The target was an EthD domain-containing protein from Gammaproteobacteria.

Target sequence: MNLELIAAFKNRQRAHAIAKQVHGIIYCDDREDIDHLPFGALVSAQTDNLTAFADAADVGAYLVCRREIKPRQSMTDSGSLPGVIGLFTLVANPELGHNASDHHWRDMHAPLAVKVHKAMSFYSQLSIMHTFHGPRWDGFALCGFDSMTDLRERFFDSAEGEKRIHEDVAVFSDSEKSPRRIIATEVRFG

Starting minibinder sequence: MSELEKQVEQAVEEFGPDAALAVLVIVYEYMKKRGKEEEFLDALRDIKESSRDPAIKGILEILLS

Every structure and every effect on binding described here was predicted by computation, not measured.

The first variant was p.Arg34Lys, in the binder's second helix, where the arginine formed a salt bridge with target Asp55. Predicted affinity was essentially unchanged, and the starting design remained the incumbent. Lysine made the same salt bridge, so either long, positively charged side chain seemed able to serve this acidic partner.

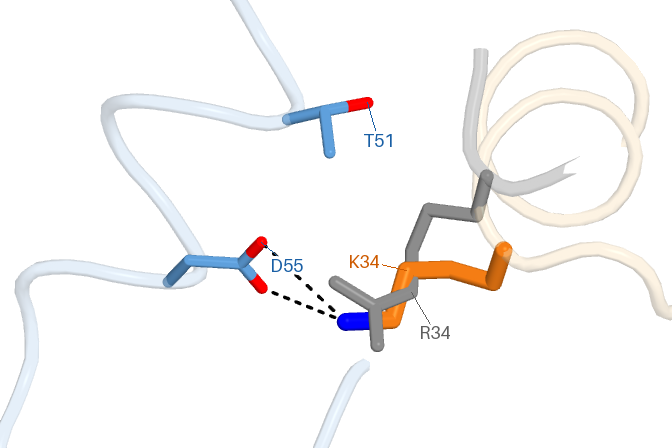
Close-up of p.Arg34Lys beside target Thr51 and Asp55, with the old side chain in gray, the new one in orange and target residues in blue. Dashes in these pictures mark polar contacts in a single prediction; only those that persist from model to model count as bonds in the text.

The variant p.Glu3Leu/p.Tyr30Ile changed both binder helices. Glu3, in the first, paired with Arg136 in a target loop, while Tyr30, in the second, lay against target Leu50, Ala54 and Phe132. Predicted affinity decreased sharply, and the mutations were dropped. The binder could not be placed reliably, so there were no new contacts to read. Losing a charge pair or losing a broad aromatic surface could each have been costly, and this variant could not separate them.

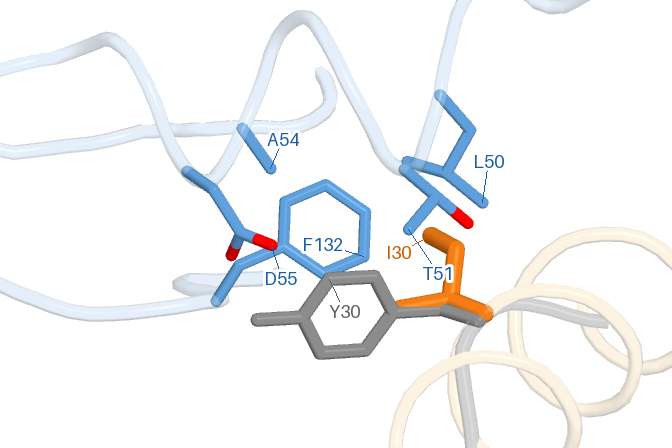
Close-up of p.Tyr30Ile, laid onto the earlier design's pose, with target Leu50, Thr51, Ala54, Asp55 and Phe132.

In p.Ala19Phe/p.Val27Leu, two small residues of the second helix were enlarged. Ala19 had touched target Met1, and Val27 had rested on His130 in a target strand. The pair was expected to reduce affinity greatly and was not kept. No dependable model of the complex emerged. Extra bulk may have held the helix away from the target, though either mutation could have been responsible.

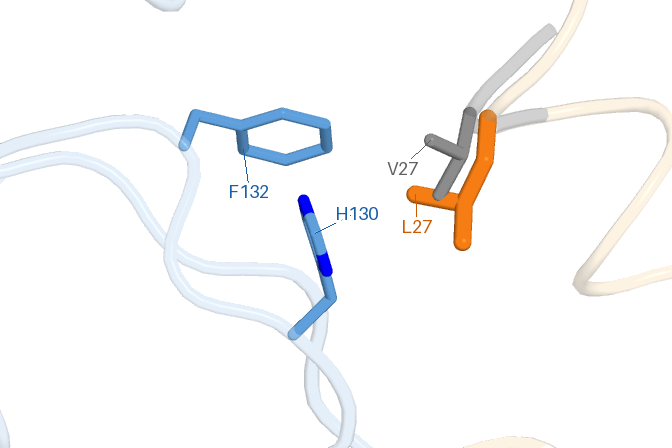
Close-up of p.Val27Leu with target His130 and Phe132.

Next came p.Phe15Asp/p.Val23Phe. Binder Phe15, in the first helix, contacted target Met1, Cys65 and Met129, and Val23, in the second, sat against Leu3 and Leu63 on the target's strands. Predicted affinity decreased, leaving the incumbent in place. The binding mode was too uncertain to interpret. A charge now stood where a nonpolar ring had been, and a ring where a compact valine had been, and either might have disturbed the fit.

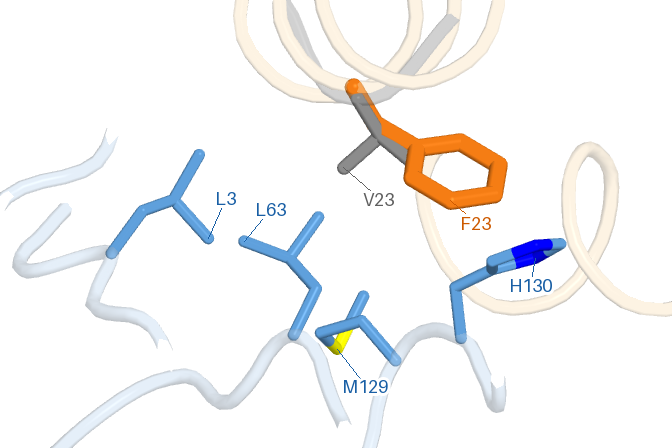
Close-up of p.Val23Phe, laid onto the earlier design's pose, with target Leu3, Leu63, Met129 and His130.

The single mutation p.Ile26Thr put a smaller, more polar residue into the second helix, where isoleucine had touched target Thr47 and Leu63. It left predicted affinity about where it was and was not adopted. Threonine leaned on target Leu3 instead. Elsewhere, binder Glu13 gained polar contacts with target His103 and Arg106, while binder Val23 lost touch with Leu63. These shifts may have offset one another, or position 26 may simply have contributed little.

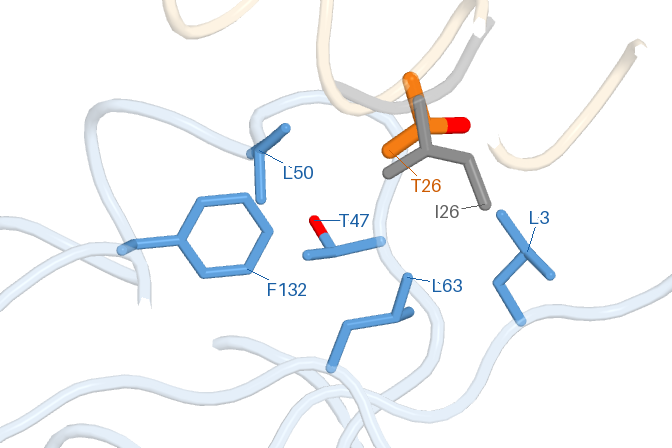
Close-up of p.Ile26Thr with target Leu3, Thr47, Leu50, Leu63 and Phe132.

At the same site, p.Ile26Leu replaced the isoleucine facing target Thr47 and Leu63 with its isomer. Predicted affinity again held steady, and Ile26 stayed. Leucine reached the same partners. Together with the threonine result, this suggested that the target was undemanding about side-chain shape here.

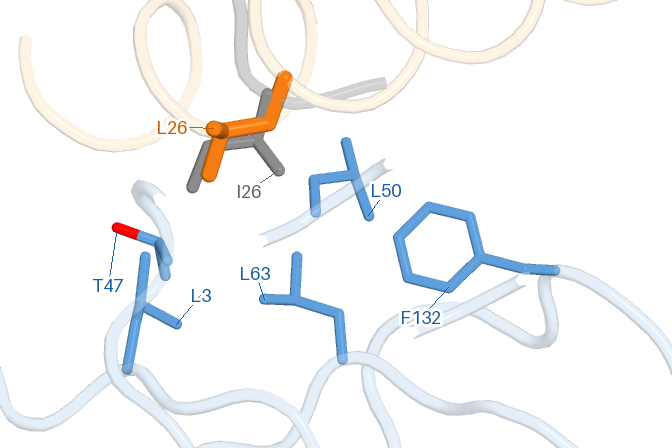
Close-up of p.Ile26Leu with target Leu3, Thr47, Leu50, Leu63 and Phe132.

With p.Tyr30Val, the binder tyrosine that spanned target Leu50, Ala54 and Phe132 was changed on its own. A large decrease in predicted affinity followed, and the variant was set aside. It yielded no trustworthy placement on the target. Valine was probably too short to bridge the target's helix and the neighbouring strand. The same shortfall could account for the earlier result with isoleucine, whatever the mutation at Glu3 had done.

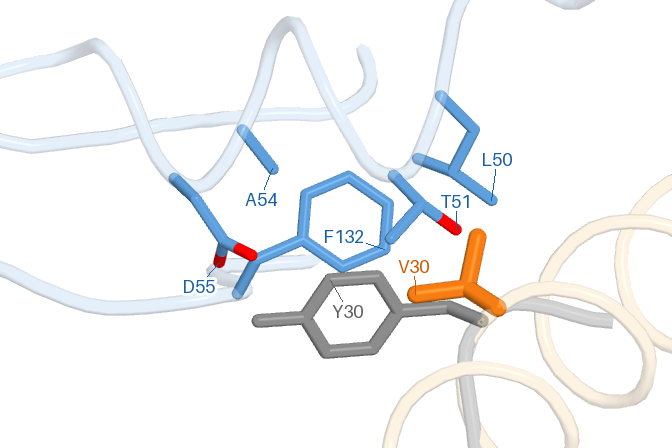
Close-up of p.Tyr30Val, laid onto the earlier design's pose, with target Leu50, Thr51, Ala54, Asp55 and Phe132.

The variant p.Glu3Gln/p.Val27Glu removed the charge that paired with target Arg136 and introduced one where valine had lain against target His130. This was expected to reduce affinity substantially, so the starting design stood. The modelled complex was again unreliable. A carboxylate is costly to strip of water, which may have mattered at the close-packed position 27, but loss of the Glu3 salt bridge was also a possible cause.

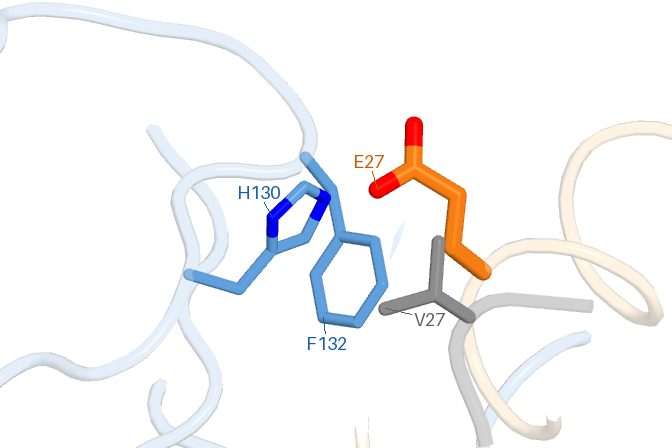
Close-up of p.Val27Glu with target His130 and Phe132.

Two glutamines of the first helix changed in p.Gln7Asp/p.Gln10Phe. Gln7 had hydrogen-bonded to target His130, while Gln10 had hydrogen-bonded to target His98 and touched Asn99. Predicted affinity increased greatly, and this variant became the incumbent. Asp7 kept the bond to His130 and added a salt bridge with target Arg136. Phe10 spread across His98, Asn99 and Asp102 on a target helix and reached Met129 on a strand. A flat ring can pack well even against polar residues, and it plausibly filled this space better than glutamine. The added charge pair may also have helped, and the variant did not divide the credit.

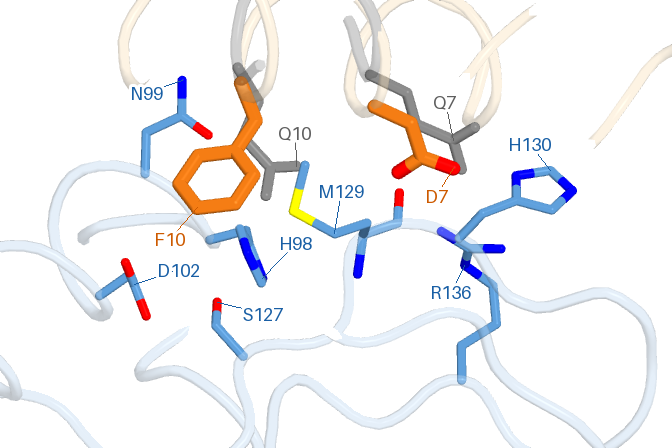
Close-up of p.Gln7Asp/p.Gln10Phe with target His98, Asn99, Asp102, Ser127, Met129, His130 and Arg136.

On this new background, p.Val23Tyr placed an aromatic residue where the binder's valine touched target Leu63. Predicted affinity fell steeply, and Val23 was retained. No convincing arrangement of the two proteins was found. The likeliest reading was that there was too little room for a ring between the binder helix and the target's strands, which also fitted the earlier variant containing Phe23.

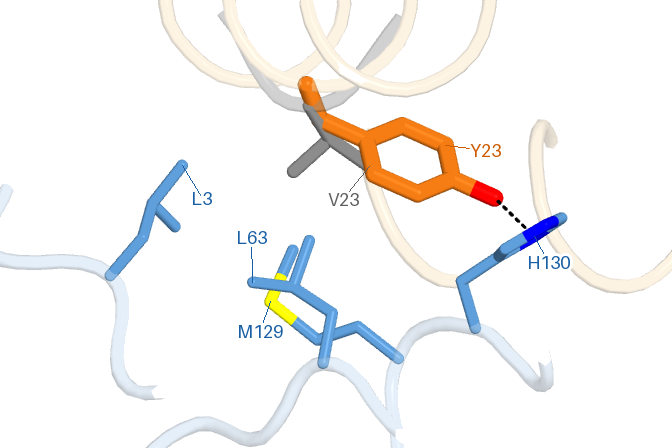
Close-up of p.Val23Tyr with target Leu3, Leu63, Met129 and His130.

The pair p.Val27Thr/p.Tyr30Phe added a hydroxyl at one position and removed one at another. In the incumbent, Val27 rested on target His130, while Tyr30 contacted target Leu50, Thr51, Ala54 and Phe132 and hydrogen-bonded to Asp55. The combination was expected to reduce affinity by a wide margin and was discarded. Thr27 still touched His130, but Phe30 kept only Leu50 and Phe132. The tyrosine hydroxyl may therefore have helped fasten the binder to the target helix, although partly burying the threonine hydroxyl could have carried its own penalty.

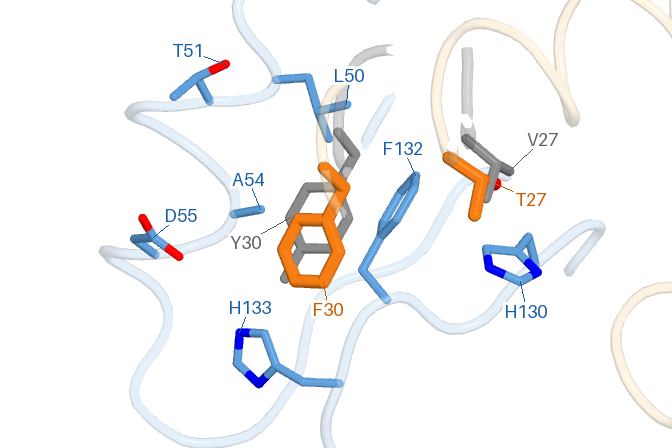
Close-up of p.Val27Thr/p.Tyr30Phe with target Leu50, Thr51, Ala54, Asp55, His130, Phe132 and His133.

The mutation p.Val23Gly took away the binder side chain that met target Leu63. Predicted affinity decreased, and the incumbent was unchanged. Glycine only grazed target Leu3, Leu63 and Met129. It probably left a gap in this nonpolar patch, and its flexibility may have loosened the helix. Set beside the aromatic replacements, this pointed to a site that needed filling, but only with something compact.

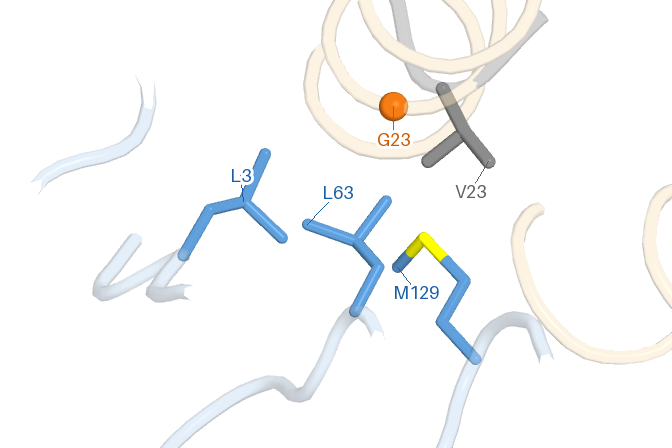
Close-up of p.Val23Gly with target Leu3, Leu63 and Met129.

Then p.Phe15Asp was tried alone, replacing the binder ring that lay against target Met1, Cys65 and Met129. There was no appreciable change in predicted affinity, and Phe15 was kept. Aspartate stayed in contact with Met1 and hydrogen-bonded to its backbone, while binder Asp7 lost its salt bridge with target Arg136. The new polar contact may have compensated for the missing ring. This tolerance made p.Val23Phe the likelier cause of the earlier decrease, although the background had since changed.

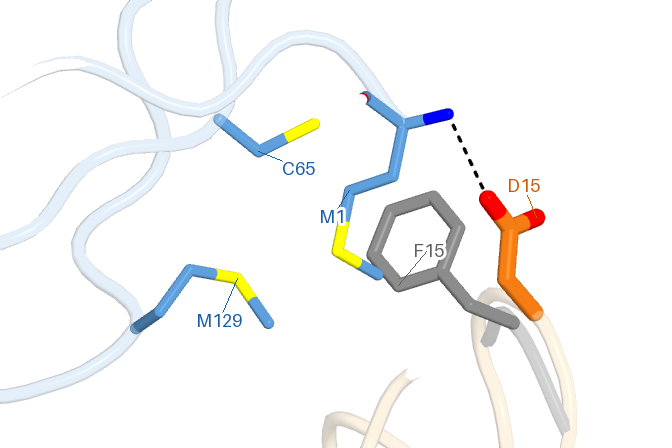
Close-up of p.Phe15Asp with target Met1, Cys65 and Met129.

The variant p.Glu14Thr altered a first-helix residue with mixed surroundings. The glutamate hydrogen-bonded to target His103 and formed a salt bridge with Arg106, but it also sat close to the negatively charged Asp102. The mutation was expected to enhance affinity and gave a new incumbent. Threonine kept the hydrogen bond to His103 and packed against it too, and binder Val23 picked up target Met129. Relief of the repulsion from Asp102, along with the closer fit, apparently outweighed the lost salt bridge.

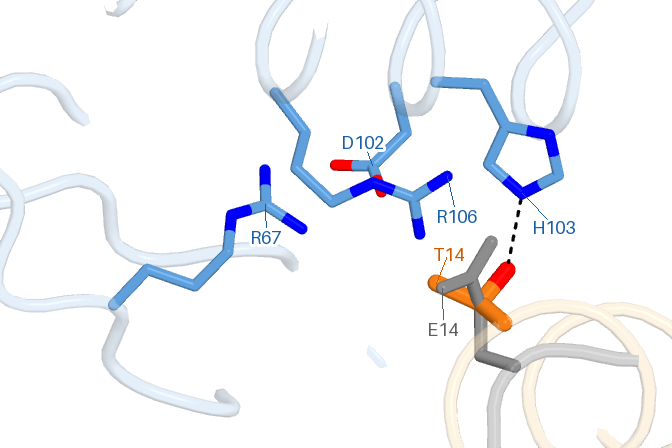
Close-up of p.Glu14Thr with target Arg67, Asp102, His103 and Arg106.

In p.Phe10Thr, a small polar residue replaced the binder ring covering target His98, Asn99, Asp102 and Met129. Predicted affinity decreased markedly, and Phe10 stayed. Threonine still touched His98, Asn99 and Met129, and even hydrogen-bonded to Asn99, but it no longer reached Asp102. Binder Thr14 also lost its hold on target His103. The ring thus seemed to supply both broad packing and support for the neighbouring turn of helix, which a hydrogen bond could not replace.

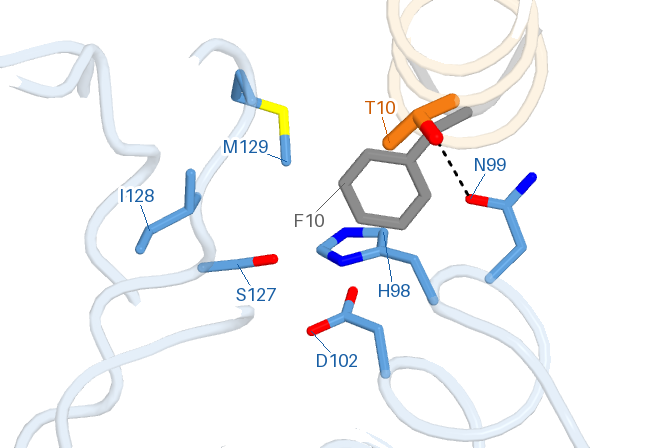
Close-up of p.Phe10Thr with target His98, Asn99, Asp102, Ser127, Ile128 and Met129.

The best design overall carried p.Gln7Asp/p.Gln10Phe/p.Glu14Thr, all in the first helix. Its interface was modelled with confidence, and its predicted affinity was far above that of the starting design.

Final sequence: MSELEKDVEFAVETFGPDAALAVLVIVYEYMKKRGKEEEFLDALRDIKESSRDPAIKGILEILLS

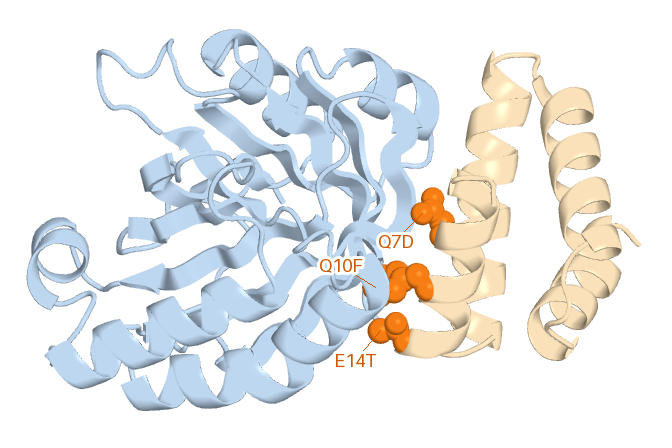
The whole final complex, with the target in pale blue, the binder in pale orange and the side chains that differ from the start as orange spheres.

For this target, the predictions favored an aromatic anchor on each binder helix: Phe10 against target His98, Asn99, Asp102 and Met129, and Tyr30 across Leu50, Thr51, Ala54 and Phe132, with its hydroxyl reaching Asp55. Between them, they favored a compact nonpolar residue at binder position 23, facing target Leu3, Leu63 and Met129. At position 14, neutral threonine against target His103 was preferred to an acid near Asp102.

The favored design also had Glu3 paired with target Arg136, Asp7 bonded to His130, Ala19 on Met1 and Val27 on His130. These were changed only in combination, so their individual importance remained uncertain. Binder positions 15 and 26 tolerated the replacements tried alone, and position 34 accepted either arginine or lysine opposite target Asp55. The predictions argued most clearly against shrinking either aromatic anchor and against putting a ring or a glycine at position 23.